The target is a toxin of the death-on-curing family, from a type II toxin-antitoxin system of Bacteroidota. The site considered here brings together helical segments from its amino-terminal and central regions, adjoining loops and the carboxy-terminal tail. The binder is an antibody Fv, and numbering runs sequentially along each chain. All structures and effects are computed, and none is measured by experiment.

The target sequence is: MITLDEVLQLHEKSIRDYEGSLGVRDMNLPESAVVRPLQSFGGTEFYPTPFDKAAAIIESIVRNHPFIDGNKRTGFLAGFALLYRVGLLIAADQEMAYNFVIDIASSNISFEDIGLWPQQNTQPISL

The starting design is: VH: EVQLVQSGAEVKKPGASVKVSCKASGYTFTSHAMHWVRQAPGQGLEWIGGILPLIDFAFYRRKFQGRVTMTADTSTSTVYMELSSLRSEDTAVYYCARELDGRIFALAYWGQGTLVTVSS VL: DVQVTQSPSSLSASVGDRVTITCRSSQSVYNVYGTERLSWYLHKPGKAPQLLIYEVSNRASGVPDRFSGSGSGTDFTLTISSLQPEDFATYYCQQADDGILTFGQGTKVEIK

Predicted complex (target, then binder):
Amino acid sequence: MITLDEVLQLHEKSIRDYEGSLGVRDMNLPESAVVRPLQSFGGTEFYPTPFDKAAAIIESIVRNHPFIDGNKRTGFLAGFALLYRVGLLIAADQEMAYNFVIDIASSNISFEDIGLWPQQNTQPISL
Amino acid sequence: EVQLVQSGAEVKKPGASVKVSCKASGYTFTSHAMHWVRQAPGQGLEWIGGILPLIDFAFYRRKFQGRVTMTADTSTSTVYMELSSLRSEDTAVYYCARELDGRIFALAYWGQGTLVTVSS
Amino acid sequence: DVQVTQSPSSLSASVGDRVTITCRSSQSVYNVYGTERLSWYLHKPGKAPQLLIYEVSNRASGVPDRFSGSGSGTDFTLTISSLQPEDFATYYCQQADDGILTFGQGTKVEIK
């Protein structure tokens, strides 16, 4: 899974490589985002697949704005890193990735469709 | 041909830092993660961490969290590992290693190793 | 943290012998989409480690067919069907869990 320190690292690098203000609005928000993919009830995971876990962390960061700036980029990169660690590489072009994140930010996509997007736009690293 | 060429041996005092470089050639630098593995005298192999240059993402074994920093310079195709607050038990040969083509977490290509000696 | 234990820690063998080394993980080896991330390496003093087997049973390029890997779940095996003089070395298994790589403690194969 992706840790809080790893998300904070991605945020710092996102701001360094692109314009924006570094900073966390409320530390509880990025903490909640990294815990969400792991949530369960009665021994059943809420987010059982890697795609569901990616959807959970991407949505939480993009929509809940844990950072002053760079929430969209950080959210997408957190999902990217999560999927990479289980052997999946996002293979969408920049425009597709941008539109996906914009749809999340504007609430124009359901959670189920947030999870479907990486299913359709990743490749196994083993070829 | 994939080649990983590391910086030369280092001698350091306890409490200092060391920064080892690994220059990569023969492949698209950003497409594969680079890992760091060490071997202390008389000990086995120990994974330290890795970096995926594509998204500038570093990940570390918990034991090293807070003491290690891995960075990548895409303009020179070089990864760096910096280990701080050195102790005598950090004396080891440090290897960079790249993942196998199309596979993750299998380390197919290795640098020649860099001996780091920590002594007072 | 995942623990990886090899057995035996060392062994003595003659050229031509069949050698079997086992690797046991404290947790099921990570297996996303049917792939178990377990590898085997050969290491000689003064040289970099060499990948022998990846994903349990696949030989790396240039590795002789006398090396084979098998197993699943928590228990894995490297077999050398007919030991050659160049095979006296230390062997490591390595598993990956959530991007964290863990090596076994090693098995030293010595000439009898």
């Amino acid at each position: 899974m992706i840790t809080l320190d790893e998300v904070l690292q991605l945020h710092e690098k996102s701001i360094r490589d692109y314009e924006g203000s570094l900073g966390v609005r409320d530390m509880n928000l990025p903490e909640s985002a990294v815990v969400r993919p792991l949530q369960s009830f009665g021994g059943t995971e809420f987010y059982p697949t890697p795609f569901d876990k990616a959807a959970a962390i991407i949505e939480s960061i993009v929509r809940n704005h844990p950072f002053i700036d760079g929430n969209k980029r950080t959210g997408f990169l957190a999902g990217f890193a999560l999927l990479y660690r289980v052997g999946l590489l996002i293979a969408a072009d920049q425009e597709m990735a941008y539109n996906f994140v914009i749809d999340i930010a504007s609430s124009n996509i359901s959670f189920e469709d947030i999870g479907l997007w990486p299913q359709q736009n990743t490749q196994p690293i083993s070829l | 041909e994939v080649q990983l060429v590391q910086s030369g041996a280092e001698v350091k005092k306890p409490g200092a830092s060391v920064k080892v470089s690994c220059k990569a050639s023969g492949y698209t630098f950003t497409s594969h993660a680079m890992h760091w593995v060490r071997q202390a005298p008389g000990q086995g192999l120990e994974w330290i961490g890795g970096i995926l240059p594509l998204i500038d993402f570093a990940f570390y074994r918990r034991k090293f969290q807070g003491r290690v920093t891995m960075t990548a310079d895409t303009s020179t195709s070089t990864v760096y590992m910096e280990l701080s607050s050195l102790r005598s038990e950090d004396t080891a040969v440090y290897y960079c290693a790249r993942e196998l083509d199309g596979r993750i977490f299998a380390l197919a290509y290795w640098g020649q190793g860099t001996l780091v000696t920590v002594s007072s | 943290d995942v623990q990886v234990t090899q057995s035996p820690s060392s062994l003595s063998a003659s050229v031509g012998d069949r050698v079997t080394i086992t690797c046991r993980s404290s947790q099921s080896v990570y297996n996303v989409y049917g792939t178990e991330r377990l590898s085997w390496y050969l290491h000689k003093p003064g040289k970099a480690p060499q990948l022998l087997i990846y994903e349990v049973s696949n030989r790396a390029s240039g590795v002789p067919d006398r090396f084979s890997g098998s197993g699943s779940g928590t228990d894995f095996t490297l077999t050398i069907s007919s030991l050659q003089p160049e095979d006296f070395a230390t062997y490591y298994c390595q598993q990956a869990d959530d991007g964290i790589l863990t090596f076994g403690q090693g098995t030293k194969v010595e000439i009898k």

In the starting model, the second heavy-chain loop, CDR-H2, lies across the target helices bearing Leu10 and Tyr84. CDR-H3 reaches the target around Gly87 and Ile125, while the light chain meets target Met1, Pro50 and Leu88, among others.

Swap in heavy F59L and the first mutant ends up a far weaker predicted binder than the start. Heavy Phe59 rests against target Tyr84, and leucine may substitute poorly there. The mutant cannot be placed reliably on the target, however, so its contacts are unknown.

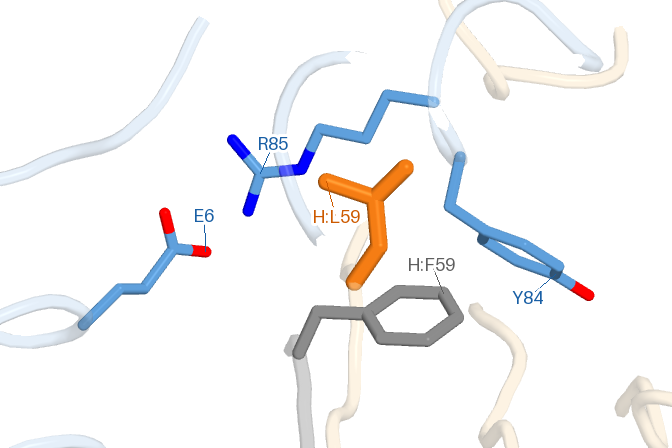
Heavy F59L near target Glu6, Tyr84 and Arg85, with the old side chain gray, the new one orange and the target's residues blue. In every panel, a dashed line is a polar contact in that particular model; the description keeps to bonds found in a majority of the models.

Per the model, binding after heavy I55W + F59I moves sharply downward from the start. Heavy Ile55 sits on a hydrophobic patch formed by target Leu77, Phe80 and Ala81, where tryptophan could be too bulky. No dependable complex emerges, and the loss cannot be divided between this swap and the removal of the heavy Phe59 ring.

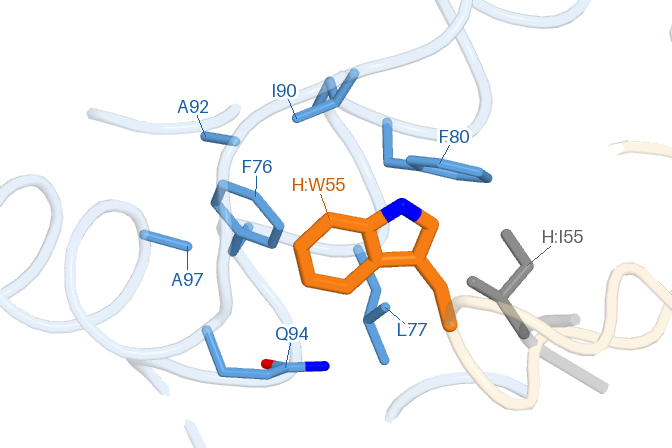
Heavy I55W, with target residues including Phe76, Leu77, Phe80 and Ile90.

In terms of predicted binding, heavy F57R makes the binder far inferior to the start. Heavy Phe57 lies among target Glu6, Leu10, Ala81 and Arg85. The mutant's position is unresolved, but a charge is plausibly costly to bury against the nonpolar members of this group.

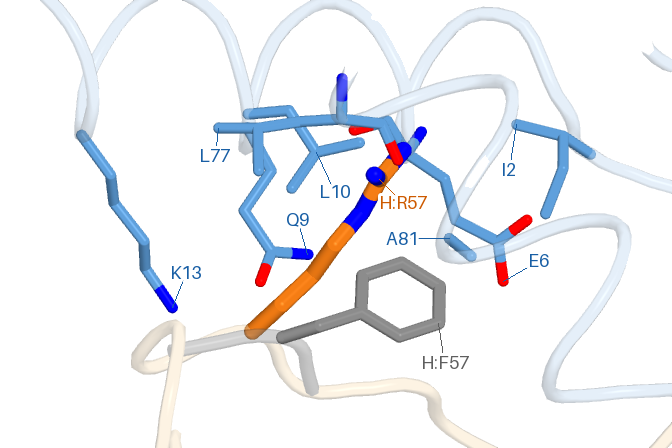
Heavy F57R, laid onto the earlier design's pose, near target Glu6, Leu10 and Ala81.

The binder is next altered by heavy F59Q + light Y33E, and its modelled grip stays about as it was. Heavy Gln59 hydrogen-bonds to target Arg85 in place of the old ring's contact with Tyr84. Light Glu33 meets target Pro124 instead of Pro50, Phe51 and Leu88, while light Val32 takes up the Pro50 contact. A ring at heavy position 59 thus seems dispensable in this combination, although neither swap is kept.

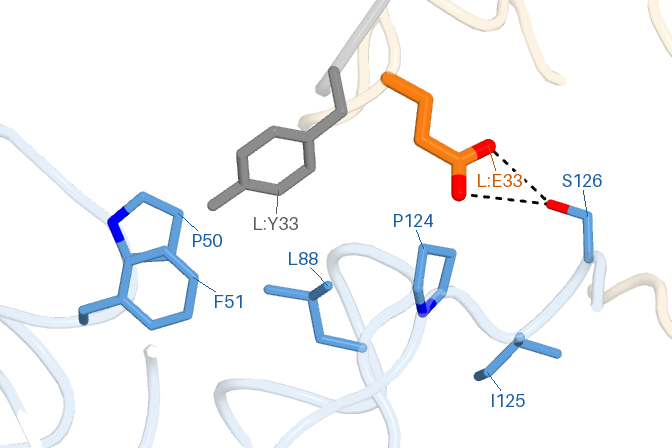
Light Y33E amid target Pro50, Phe51, Leu88 and Pro124.

For heavy F57E, the prediction is greatly weakened binding relative to the start. Glutamate would bring a negative charge near target Glu6 and Leu10, though no trustworthy structure is available to show this. Since arginine also fares badly, the loss of a hydrophobic side chain is a likelier cause than the sign of the charge.

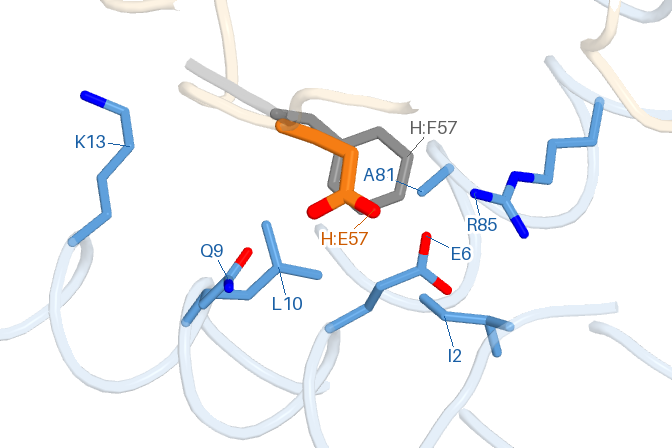
Heavy F57E beside target Glu6, Leu10, Ala81 and Arg85.

With heavy I104P swapped in, the mutant ends up a far stronger predicted binder and becomes the best design so far. In CDR-H3, proline touches target Tyr84, Gly87 and Ile125 just as isoleucine does, and heavy Asp56 loses its salt bridge to target Lys13. The contacts therefore do not explain the gain. One possibility is that proline, by restricting the backbone, holds the loop in a suitable shape.

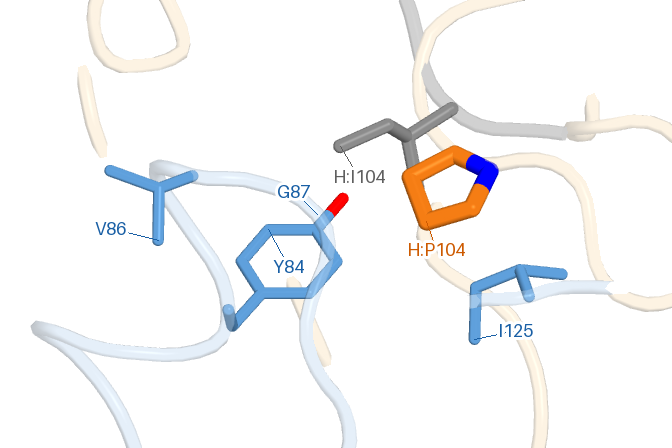
Heavy I104P with target Tyr84, Val86, Gly87 and Ile125.

Computed binding moves upward when heavy L54K + light R37F is added, and both swaps join heavy I104P in the best design so far. Heavy Lys54 only grazes target Phe80, which leucine leans on. Light Phe37 lies against target Gly87, replacing arginine's hydrogen bond to that backbone. Heavy Phe105 also gains contact with Gly87, while heavy Phe57 loses target Arg85. Glycine leaves room for rings to approach, which may help, but neither swap is tested alone.

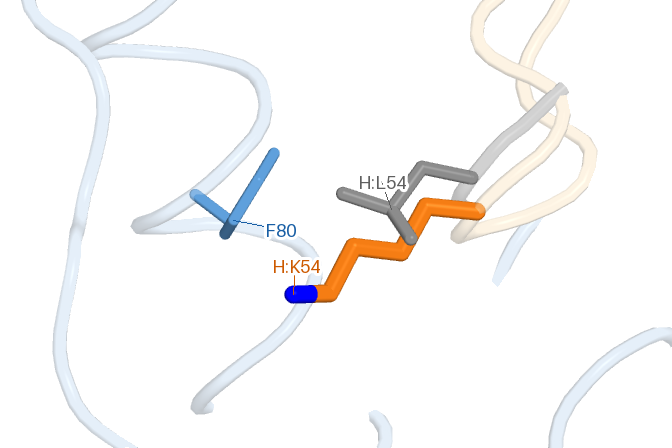
Heavy L54K next to target Phe80.

Heavy F105H is expected to make the binder inferior to the best design so far. Heavy Phe105 spans target Tyr84, Arg85 and Gly87, whereas histidine keeps only Tyr84, adding a hydrogen bond to its backbone. That bond apparently does not repay the coverage lost with the smaller, more polar ring.

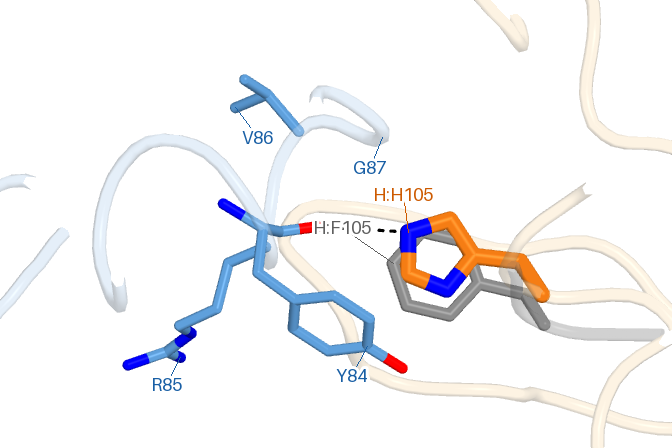
Heavy F105H alongside target Tyr84, Arg85, Val86 and Gly87.

Altering the binder by heavy F57L leaves its predicted grip essentially unchanged. Leucine retains target Glu6 and Leu10 and exchanges Ala81 for Gln9, while heavy Ile55 gains contact with target Leu10. Hydrophobic character seems to matter more here than aromaticity. The swap is not carried forward.

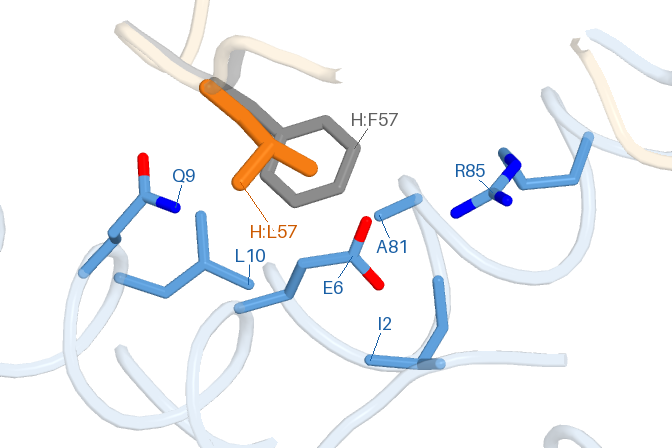
Heavy F57L among target Glu6, Gln9, Leu10 and Ala81.

For heavy F57L + light T35I, the model calls binding about level with the best design so far, which stays in place. Heavy Leu57 repeats its earlier contacts. Light Thr35 has no steady partner, and isoleucine merely brushes target Pro124, suggesting a position too peripheral to profit from this extra hydrophobic surface.

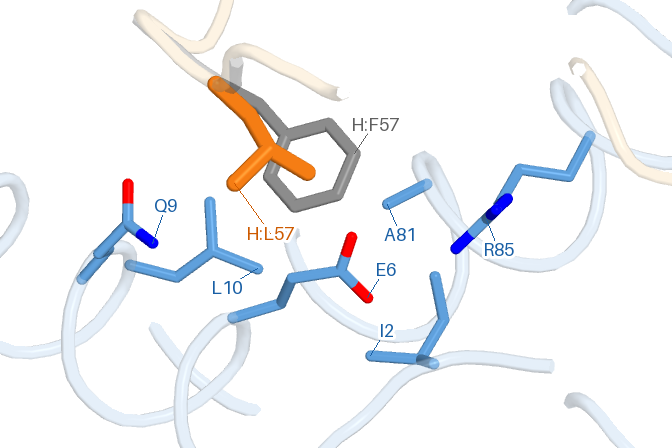
Heavy F57L in the double mutant, with target Glu6, Gln9 and Leu10.

Swap in light N31V and the mutant is predicted to bind much like the best design so far. Light Asn31, in CDR-L1, only skims target Val86, Gly87 and Leu88, and valine makes no lasting contact. Light Tyr33 and Phe37 reach target Pro124 and Ile125, respectively, without evident benefit, and asparagine is retained.

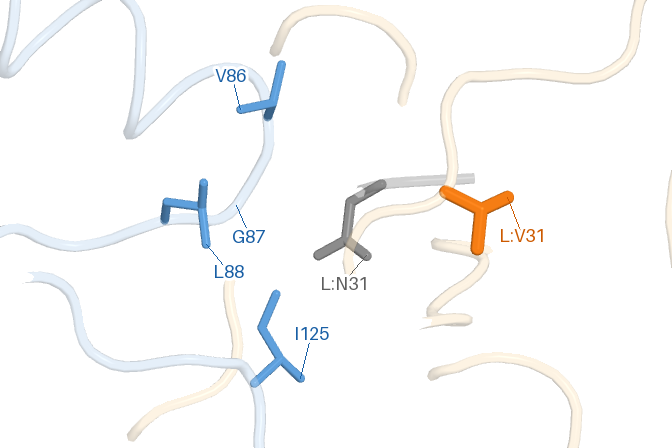
Light N31V near target Val86, Gly87, Leu88 and Ile125.

According to the model, binding after heavy L52R + light Y33F falls far below that of the best design so far. Before the swaps, heavy Leu52 contacts target Tyr84 and light Tyr33 contacts target Leu88. Afterwards, the binder's placement is uncertain. Adding a charge beside Tyr84 is chemically more drastic than removing a hydroxyl, but either could contribute.

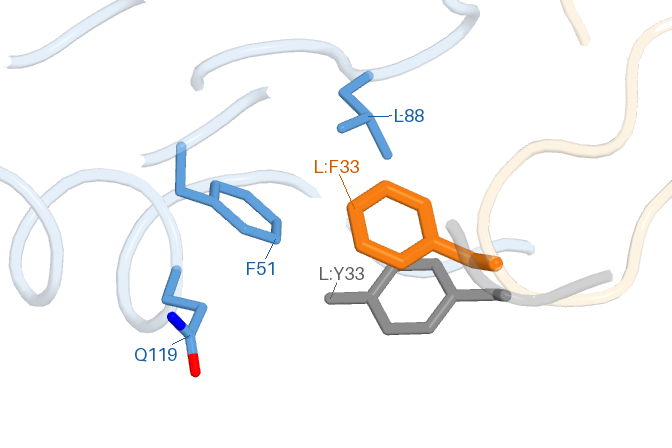
Light Y33F, laid onto the earlier design's pose, with target Phe51, Leu88 and Gln119.

In computed binding, heavy A33G + F57L leaves the mutant inferior to the best design so far. Heavy Ala33, in CDR-H1, sits against target Tyr84, which glycine scarcely reaches. Heavy Phe59 and Glu99 also lose their packing against that tyrosine, and heavy Pro104 parts from target Gly87. Because F57L alone is neutral and makes the same contacts here, A33G is the likely cause, perhaps by loosening the enclosure around Tyr84.

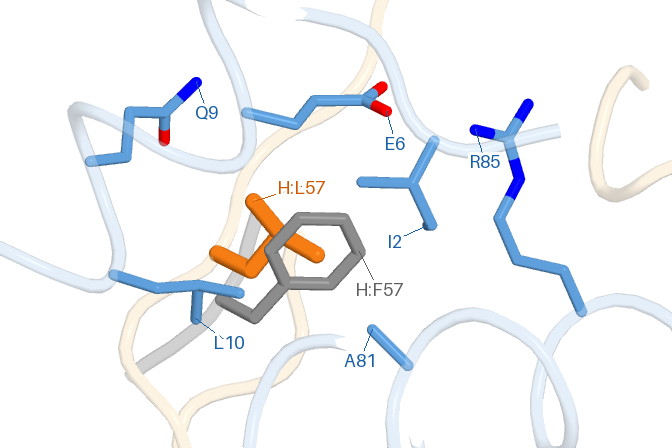
Heavy F57L in this pairing, shown with target Glu6, Gln9, Leu10 and Ala81.

When the binder is altered by heavy F57D + light F37M, its predicted grip loosens. Heavy Asp57 keeps target Leu10 but loses Ala81 and sits close to the like charge of Glu6. Light Met37 hardly reaches target Gly87, which phenylalanine covers. Hydrogen bonds shift as well: heavy His35 and Asp56 gain them with target Tyr84 and Lys13, respectively, while light Asp98 loses its backbone bond to target Arg85. Either swap could account for the decline.

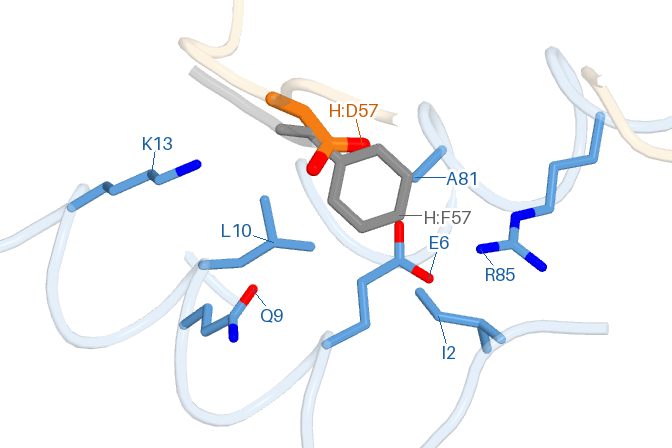
Heavy F57D with target Glu6, Leu10, Lys13 and Ala81.

For heavy F105W + light G99L, the computed verdict is much weaker binding than the best design so far. Tryptophan keeps the old ring's partners, adds target Val86 and hydrogen-bonds to target Tyr84. Light Leu99 contacts target Tyr84 and Arg85, but the backbone hydrogen bonds linking light Gly99 and Asp98 to Arg85 disappear, as does heavy Ala33's contact with Tyr84. The larger side chains may crowd this helix end, though their effects cannot be separated.

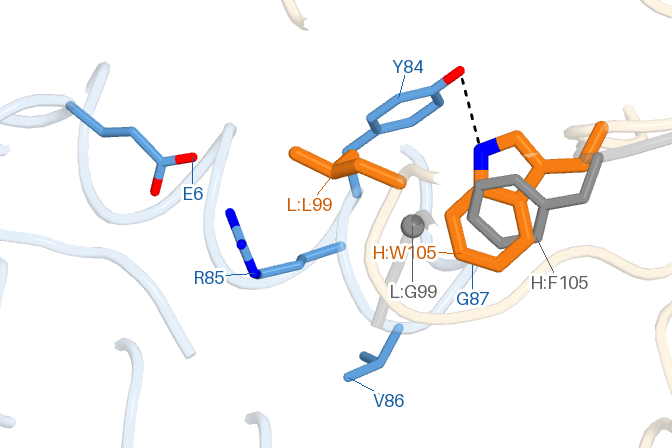
Heavy F105W + light G99L around target Tyr84, Arg85, Val86 and Gly87.

Swapping in heavy F105V yields a far weaker predicted binder than the best design so far. Valine holds none of the ring's contacts with target Tyr84, Arg85 and Gly87, presumably because it is too short. Elsewhere, heavy Ile55 loses target Ala81, while light Asp98 settles against target Met1.

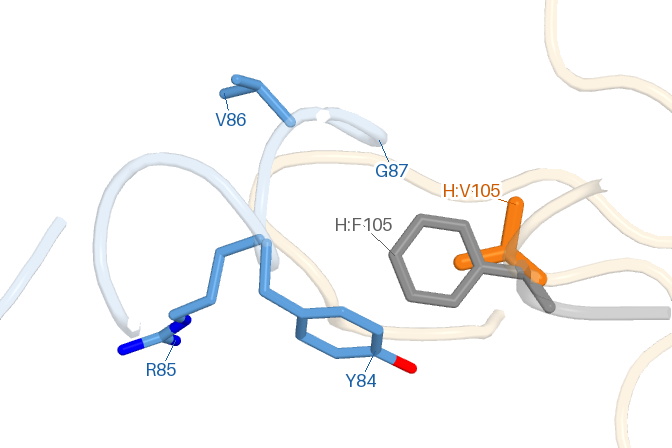
Heavy F105V beside target Tyr84, Arg85, Val86 and Gly87.

Modelled binding after heavy F57H + R103E moves downward relative to the best design so far. Histidine preserves the contacts with target Glu6, Leu10 and Ala81, and heavy position 103 only grazes the target's tail near Ile125 with either side chain. The contacts offer no clear explanation, and either the more polar ring or the charge reversal could be responsible.

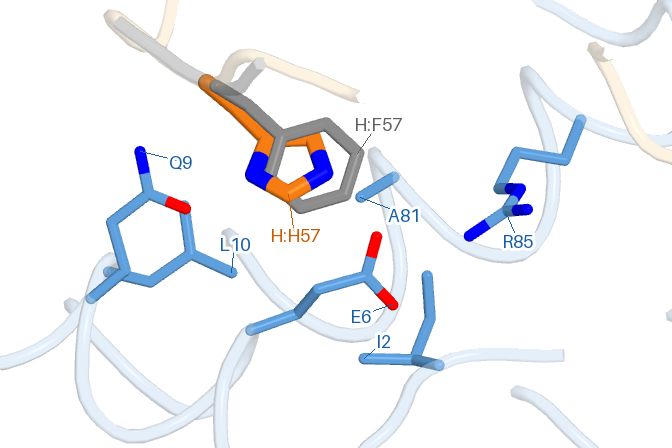
Heavy F57H among target Glu6, Leu10, Ala81 and Arg85.

The best design overall carries heavy L54K + heavy I104P + light R37F. It is predicted to bind far better than the start, and its interface is modelled with confidence.

Its sequence is: VH: EVQLVQSGAEVKKPGASVKVSCKASGYTFTSHAMHWVRQAPGQGLEWIGGILPKIDFAFYRRKFQGRVTMTADTSTSTVYMELSSLRSEDTAVYYCARELDGRPFALAYWGQGTLVTVSS VL: DVQVTQSPSSLSASVGDRVTITCRSSQSVYNVYGTEFLSWYLHKPGKAPQLLIYEVSNRASGVPDRFSGSGSGTDFTLTISSLQPEDFATYYCQQADDGILTFGQGTKVEIK

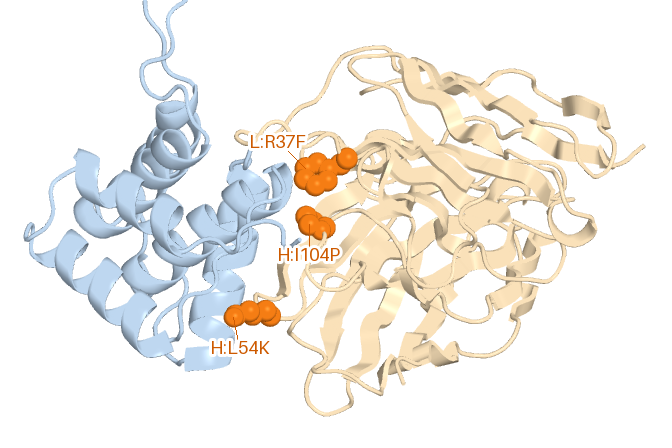
The whole final complex, with the target pale blue, the binder pale orange and the side chains that differ from the start as orange spheres.

The predictions favor a binder that closely surrounds the target stretch from Tyr84 to Gly87. Heavy Ala33, Leu52, Phe59 and Phe105 supply nonpolar surface around Tyr84, and heavy Glu99 hydrogen-bonds to it. Phenylalanine is preferred to histidine or valine at heavy 105, and to leucine at heavy 59, where glutamine is tolerated alongside light Y33E. Proline at heavy 104 gives the clearest individual gain, whereas heavy Lys54 and light Phe37 are supported only as a pair. Light Asp98 and Gly99 hold target Arg85 through backbone hydrogen bonds, with a salt bridge from the aspartate.

On the neighboring helical surface, the models favor moderately sized hydrophobic side chains: isoleucine at heavy 55 against target Leu77, Phe80 and Ala81, and phenylalanine or leucine at heavy 57 against target Leu10. They argue against a charge at heavy 57, a smaller side chain at heavy 105 and, probably, glycine at heavy 33. With less certainty, since the evidence comes from paired swaps, they also discourage arginine at heavy 52 and added bulk at heavy 55, heavy 105 or light 99.